User: The target is an immunity 51 family protein from Acinetobacter, possibly a single domain of it: MSIDNFRQTIQPFFWVAHENSYSVCLTELNFKSEIIASRADEGFEGNGYDWAALASTYVDKQLPELVDTIKFDPEADMFCAYSKDAEALRKFIVLFRHALDKTEFMIEIFSYAELD

The starting design is an antibody Fv: VH: DVQLQESGPSLVKPSQTLSLTCSVTGDSISDGAWSWIRKFPGNRLEYMGYVTYSGSTYYNPSLKSRISITRDTSKNQYYLDLNSVTTEDTATYYCANGNLDYWGQGTLVTVSA VL: DIVLTQSPATLSVTPGNSVSLSCRASQSVHDLLHWYQQKSHESPRLLIKFAEERASGIPSRFSGSGSGTDFTLSINSVETEDFGMYFCQQGATQLYTFGGGTKLEIK

Predicted starting complex, target first:
């Protein structure tokens, strides 16, 4: 089976391999923007930091086995999650990407996020 | 090269607490989750739960508060306590990392009067 | 709980022949399905991760396929060292579950 199927399954996120680590990133930050917009009046703007708040809250609530393994390094225009453990990062992004199709569930998850 | 090894008693009486230690050695364990799995007679595998390096836990609901998984980061060890055991808890107990790609050798624990 | 149903329960094969082992999940596990081999008196050994990727050191005669609910482990040209138990495991939920296993034995 091809790496192409995995990379297609996680779009619009994209996978980057480095020498000793792996990243999964999002630059099209209007993807599923309704989730973060549910808290726009609290100052969430849909930037990379807001995406990291959503993703880290998702890990805390749904994938707590990964809390020490997945790290986040966002910028204003880019969400990024990374790990030295490719298998953990792949588990994270497959499940997170699938969860993003469940808007009401992810709005509830996002309700626990703290403004960064 | 991560190595895991279970230690503890091989015989426990009913109603007592089964206590096991997993000693972890090798190049690097700096984060992640650490698991316990058991295999019953008849080849049925059951995931019991994990503890993370930072101390978060998850337990199989079928074990209902009888289970506690803890760790001591200074000793590079983590532990299983299973309370109020019965003969149904007789199994081979394994420790493993979070991805379940490194397993200990397993230790048979018999629960018998 | 996600139930994994493995079939057949026992597979008898002459070395040199090829076999396929089935694992079916009660609901989608995406590609978060892994295969293990366990020989007598040994710990489980990871063979295939993420449905299709061989773990480090696993011979190329082992391959995996499937996604969602239907998964297959194939062993091309079985060798005598391959006899033992084979388990599938899903990692899509917090409670990992294992299939009941397929015993591969000499015919």
């Amino acid at each position: 089976m091809s790496i192409d199927n995995f990379r297609q399954t996680i779009q619009p996120f994209f996978w980057v391999a480095h020498e000793n680590s792996y990243s999964v990133c999002l630059t099209e930050l209007n993807f599923k923007s309704e989730i973060i917009a549910s808290r726009a009046d609290e100052g969430f703007e849909g930037n990379g930091y807001d995406w990291a708040a959503l993703a880290s809250t998702y890990v805390d609530k749904q994938l707590p086995e990964l809390v020490d393994t997945i790290k986040f390094d966002p910028e204003a225009d880019m969400f990024c999650a990374y790990s030295k453990d490719a298998e953990a990062l792949r588990k994270f992004i497959v499940l997170f990407r699938h969860a993003l199709d469940k808007t009401e569930f992810m709005i509830e998850i996002f309700s626990y996020a703290e403004l960064d | 090269d991560v190595q895991l090894q279970e230690s503890g008693p091989s015989l426990v009486k009913p109603s007592q607490t089964l206590s096991l230690t997993c000693s972890v050695t090798g190049d690097s364990i700096s984060d992640g989750a650490w698991s316990w799995i058991r295999k019953f007679p008849g080849n049925r595998l059951e995931y019991m739960g994990y503890v993370t390096y930072s101390g978060s836990t998850y337990y199989n609901p079928s074990l209902k508060s009888r289970i506690s998984i803890t760790r001591d980061t200074s000793k590079n060890q983590y532990y299983l306590d299973l309370n109020s055991v019965t003969t149904e808890d007789t199994a081979t107990y394994y420790c493993a990392n979070g991805n379940l790609d490194y397993w200990g050798q397993g230790t048979l624990v018999t629960v018998s009067a | 709980d996600i139930v994994l149903t493995q079939s057949p329960a026992t597979l008898s094969v002459t070395p040199g022949n090829s076999v396929s082992l089935s694992c079916r999940a009660s609901q989608s596990v995406h590609d978060l399905l892994h295969w293990y081999q366990q020989k007598s008196h040994e710990s489980p050994r990871l063979l295939i991760k993420f449905a299709e990727e061989r773990a480090s050191g696993i011979p190329s005669r082992f391959s995996g396929s499937g996604s969602g609910t239907d998964f297959t482990l194939s062993i091309n040209s079985v060798e005598t060292e391959d006899f033992g138990m084979y388990f599938c495991q899903q990692g899509a939920t917090q409670l990992y579950t294992f299939g009941g296993g397929t015993k591969l034995e000499i015919k």

Where does it sit?

Reply: On a largely helical surface running from P64 and E65 to D68 and T69, and from S83 to H98. I mark heavy-chain residues H: and light-chain residues L:, numbered sequentially along each chain; target residues have no prefix. All structures and outcomes here are computed, not measured.

User: What happens with H:Y53F and L:H30Y together?

Reply: They are predicted to improve binding, and this mutant becomes the template. In CDR-L1, L:Y30 keeps the histidine's contacts with V94 and H98 and adds L95, so the larger ring may cover this hydrophobic patch better. In CDR-H2, H:F53 keeps a backbone hydrogen bond to D68 and also rests against it. Either mutation could be responsible.

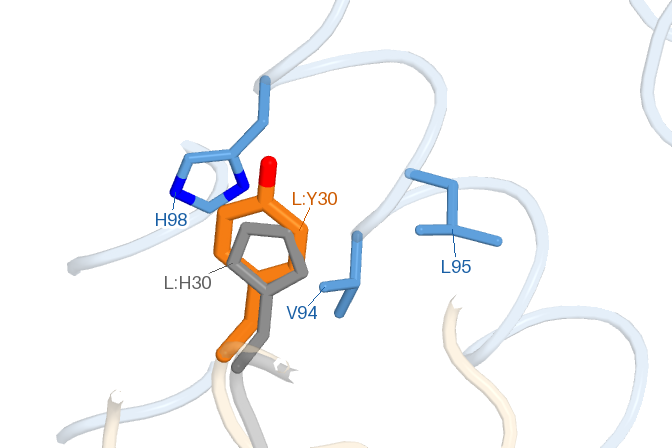
L:H30Y beside V94, L95 and H98, with the old side chain gray, the new one orange and target residues blue. Here and below, any dashes link polar atoms that lie close in one sampled model; the text follows the consensus of the predictions, so the two can differ.

User: And H:N99F, in CDR-H3?

Reply: It scores far below the template. The asparagine hydrogen-bonds to D85; phenylalanine cannot, and lies against E87 instead. The pose shifts, and L:L32 loses touch with V94. This acidic spot seems to need a polar partner.

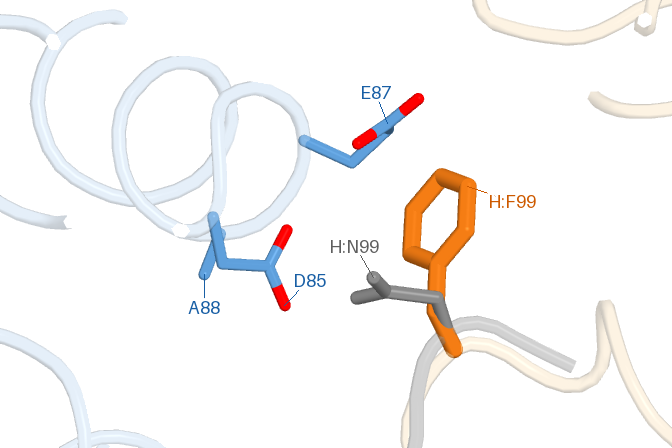
H:N99F with D85, E87 and A88.

User: What about L:Q94V, in CDR-L3?

Reply: Predicted binding suffers badly. The glutamine lies against P64, whereas the valine mutant cannot be placed reliably. A short, branched side chain may fit poorly here, but that is only an inference.

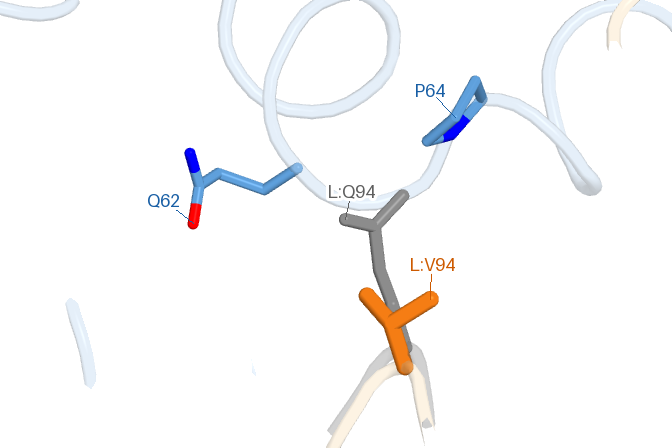
L:Q94V with Q62 and P64.

User: How do H:G32S, H:S54A and L:Y96F fare?

Reply: Together they score far below the template. Removing two hydroxyls leaves H:A54 and L:F96 only grazing D68 and K91, where their predecessors form hydrogen bonds. H:G32 brushes D68 and T69, while serine makes no lasting contact. H:A33 also leaves E65, H:F53 loses its bond to D68, and H:D101 nears the like-charged E87. Lost hydrogen bonds are a plausible cause, though no mutation is isolated.

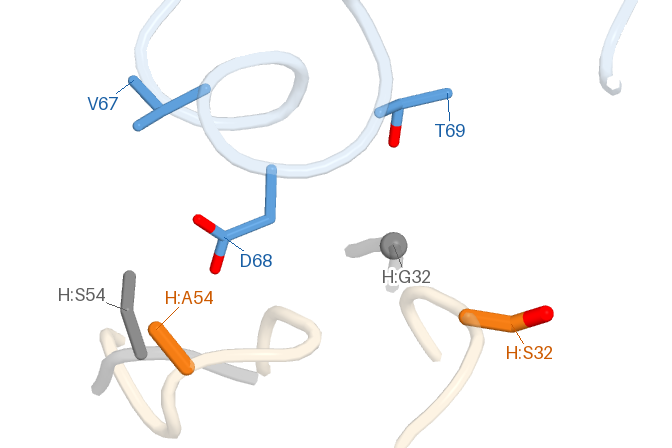
H:S54A and H:G32S with V67, D68 and T69.

User: What does L:F50H do in CDR-L2?

Reply: It is predicted to impair binding. Phenylalanine lies against E87 and R90; histidine keeps the R90 contact and hydrogen-bonds to E87. That bond apparently fails to replace a larger nonpolar ring covering the carbon portions of these charged side chains.

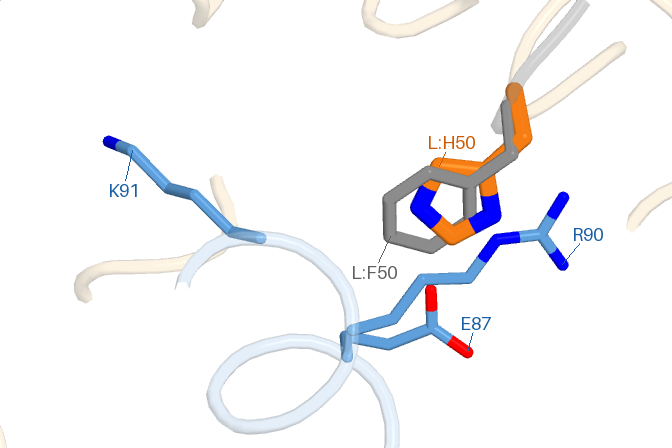
L:F50H with E87, R90 and K91.

User: Suppose H:F53Y and L:Y30H restore the original residues, alongside L:G91L.

Reply: That mutant scores below the template. In CDR-L3, leucine presses against K91 and bonds to it through the backbone, where glycine only skims K91 and L95. H:Y53 keeps the D68 contacts, but L:H30 gives up L95. The reversions could account for the decline, so leucine's own effect is unclear.

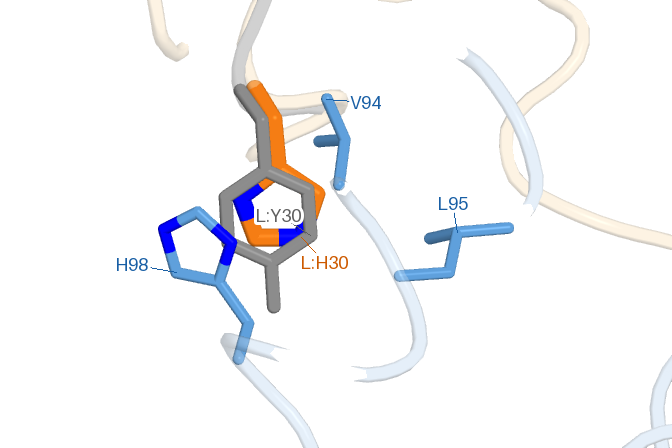
L:Y30H with V94, L95 and H98.

User: And L:Y30H with L:G91E?

Reply: The pair is predicted to impair binding severely, and no dependable pose emerges. Glutamate might seem a natural partner for K91, but it replaces a glycine that is also near the hydrophobic L95. Since other designs with L:H30 do settle into place, the new charge is the likelier culprit.

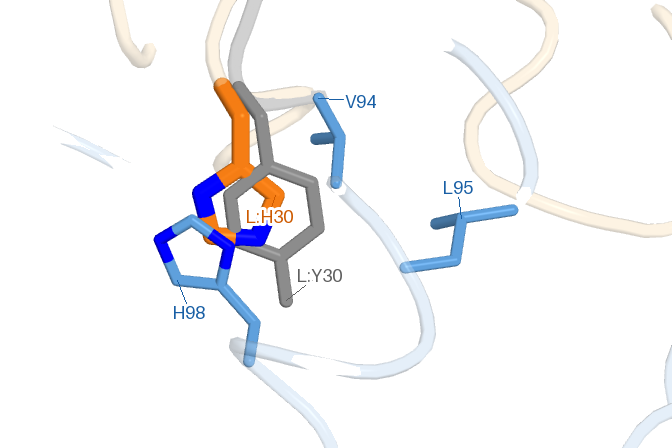
L:Y30H with V94, L95 and H98, the mutant overlaid on the earlier pose.

User: What comes of H:A33Y, in CDR-H1?

Reply: Predicted binding is essentially unchanged, so the template stays. Alanine touches E65, and tyrosine reaches both E65 and L66. There seems to be room for the ring, but the extra contact brings no evident gain.

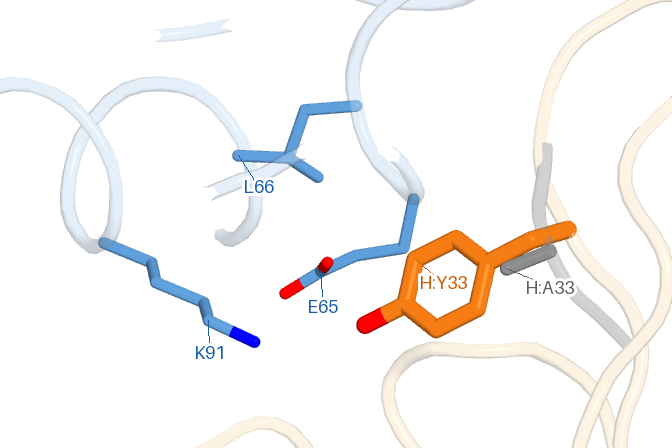
H:A33Y with E65, L66 and K91.

User: How about H:S54N with L:F50I?

Reply: This mutant falls far below the template, with its placement uncertain. Asparagine may disturb the serine's hydrogen bonds to D68, and branched isoleucine may cover E87 and R90 less well than a flat ring. Their effects cannot be separated.

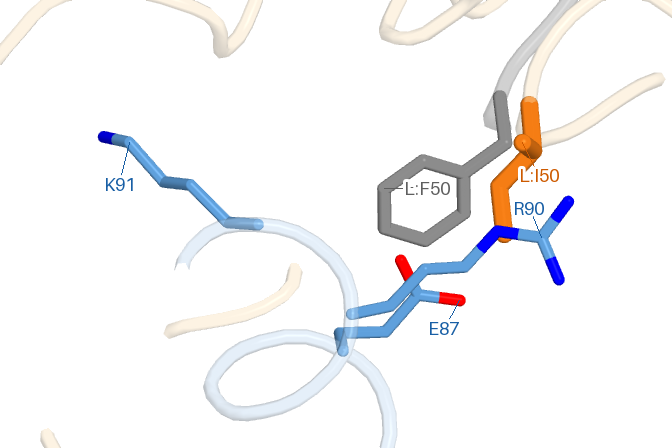
L:F50I with E87, R90 and K91.

User: What if H:D31Y, H:A33Y and H:N99H are combined?

Reply: They are predicted to improve binding, and all three enter the template. In CDR-H1, H:Y31 settles against T69 and K84, where aspartate only grazes D68 and T69. H:Y33 retains the E65 contact. H:H99 keeps the hydrogen bond to D85 while nestling against D85, E87 and A88; unlike phenylalanine, histidine offers both a ring and a hydrogen-bond donor.

The gain comes even though H:F53 and H:S54 lose their backbone bonds to D68, L:K49 loses its packing against E87, and H:D101 approaches that same acid. No single mutation can take the credit.

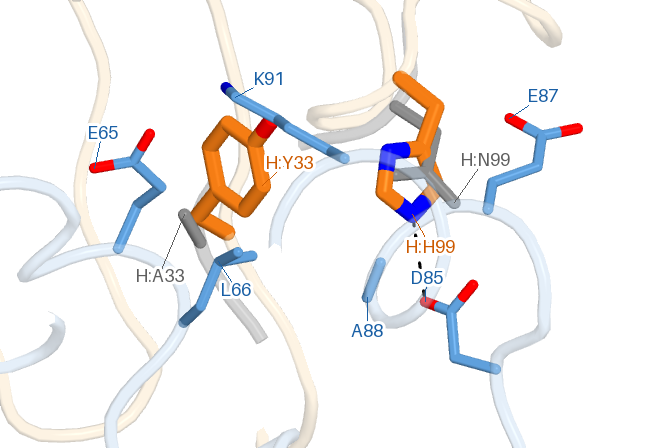
H:N99H and H:A33Y with E65, L66, D85, E87, A88 and K91.

User: From there, what does H:Y33W do?

Reply: Modelled binding drops sharply. Tyrosine rests on E65, but with tryptophan the Fv finds no reliable position. The double ring may exceed a space that accepts alanine or tyrosine.

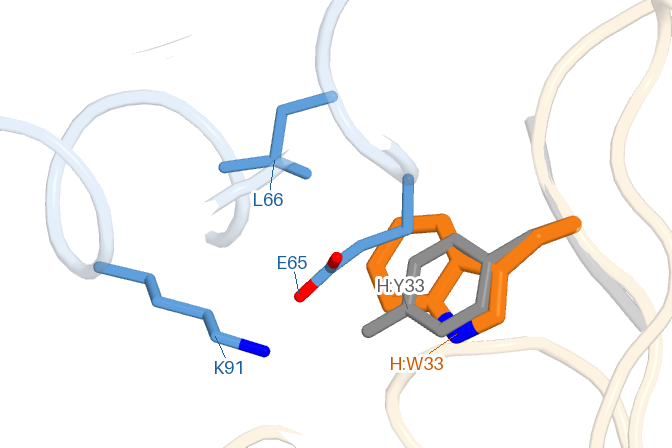
H:Y33W with E65, L66 and K91, the mutant overlaid on the earlier pose.

User: And H:F53V?

Reply: It scores above the template and takes its place. Both side chains lie against D68, so the contacts don't explain the gain. A ring appears unnecessary here.

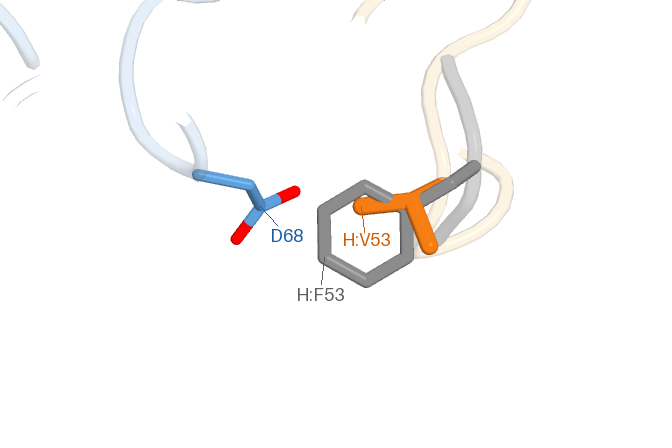
H:F53V with D68.

User: What about H:Y50H, H:V53W and L:Y30I?

Reply: A large loss of binding is predicted, with no trustworthy pose. In CDR-H2, H:Y50 rests on E65 and hydrogen-bonds to its side chain and backbone, which the shorter histidine may not manage. Tryptophan could crowd D68, and isoleucine may not span V94, L95 and H98. Any of these could contribute.

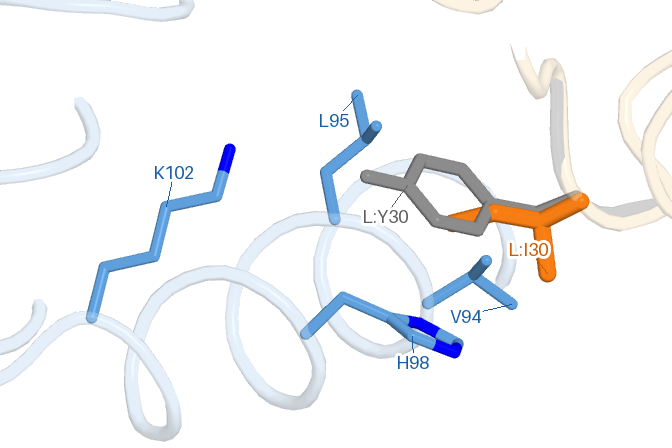
L:Y30I with V94, L95, H98 and K102, the mutant overlaid on the earlier pose.

User: How does H:Y31D with L:Y30H compare?

Reply: It scores below the template. By now H:Y31 touches T69, K84 and D85 and hydrogen-bonds to S83, while aspartate holds no consistent contact. L:H30 again lacks L95, and H:Y50 loses its bond to the E65 backbone. This suggests that at least one of the replaced tyrosines matters.

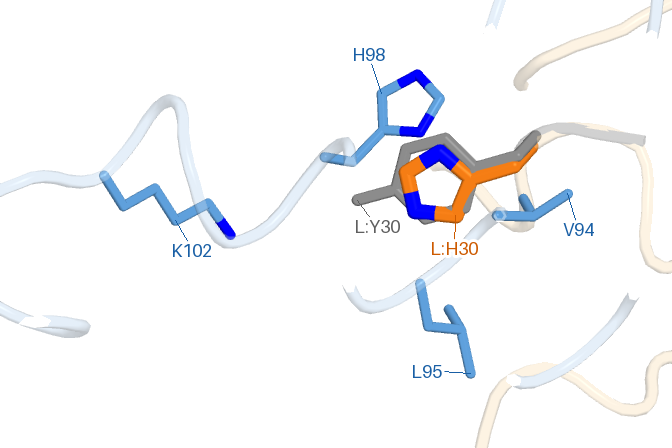
L:Y30H with V94, L95, H98 and K102.

User: And H:Y31D with H:Y33A?

Reply: These are predicted to impair binding greatly. Aspartate again gives up the contacts of H:Y31, while H:A33 still touches E65. H:Y33 may matter more here than its earlier neutral result suggests, although the contacts don't show why and this mutant does not isolate it.

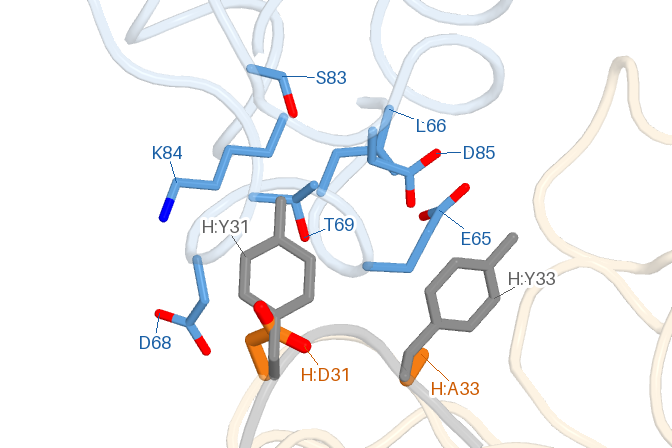
H:Y31D and H:Y33A with E65, L66, D68, T69, S83, K84 and D85.

User: Which design is best overall?

Reply: The template carrying H:D31Y, H:A33Y, H:Y53V, H:N99H and L:H30Y. It scores far above the start, and its interface is predicted with confidence: VH: DVQLQESGPSLVKPSQTLSLTCSVTGDSISYGYWSWIRKFPGNRLEYMGYVTVSGSTYYNPSLKSRISITRDTSKNQYYLDLNSVTTEDTATYYCANGHLDYWGQGTLVTVSA VL: DIVLTQSPATLSVTPGNSVSLSCRASQSVYDLLHWYQQKSHESPRLLIKFAEERASGIPSRFSGSGSGTDFTLSINSVETEDFGMYFCQQGATQLYTFGGGTKLEIK

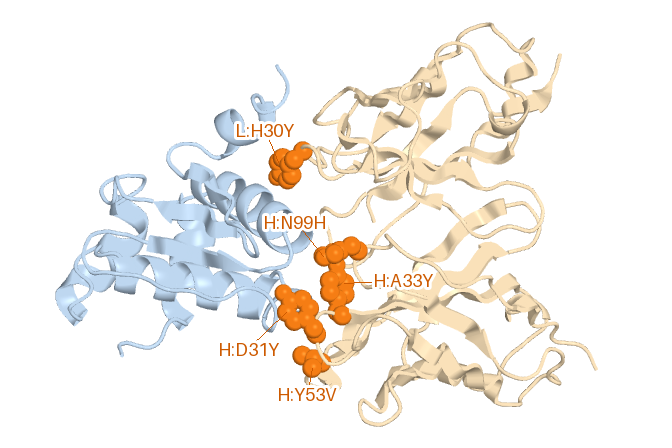
The whole final complex, with the target pale blue, the binder pale orange and side chains that differ from the start as orange spheres.

User: So what does this target want from a binder?

Reply: The predictions favor rings laid over its surface, with hydrogen bonds to its charged residues. On the heavy chain, that means H:Y31 across T69 and S83 to D85, H:Y33 and H:Y50 at E65, a compact H:V53 at D68, and the polar ring of H:H99 at D85. On the light chain, L:Y30 and L:L32 cover V94 and L95, L:F50 covers E87 and R90, L:Q94 meets P64, and L:Y96 bonds to K91. Salt bridges join L:D31 and L:E53 to R90, and framework L:K49 to E87, though these residues are never varied.

The predictions argue against phenylalanine at H:99, tryptophan at H:33, valine at L:94 and histidine at L:50. Less certainly, since the evidence comes from combined mutations, they discourage an acid at L:91, giving up the tyrosines at H:31, H:50 or L:30, and removing the hydroxyls of H:S54 and L:Y96.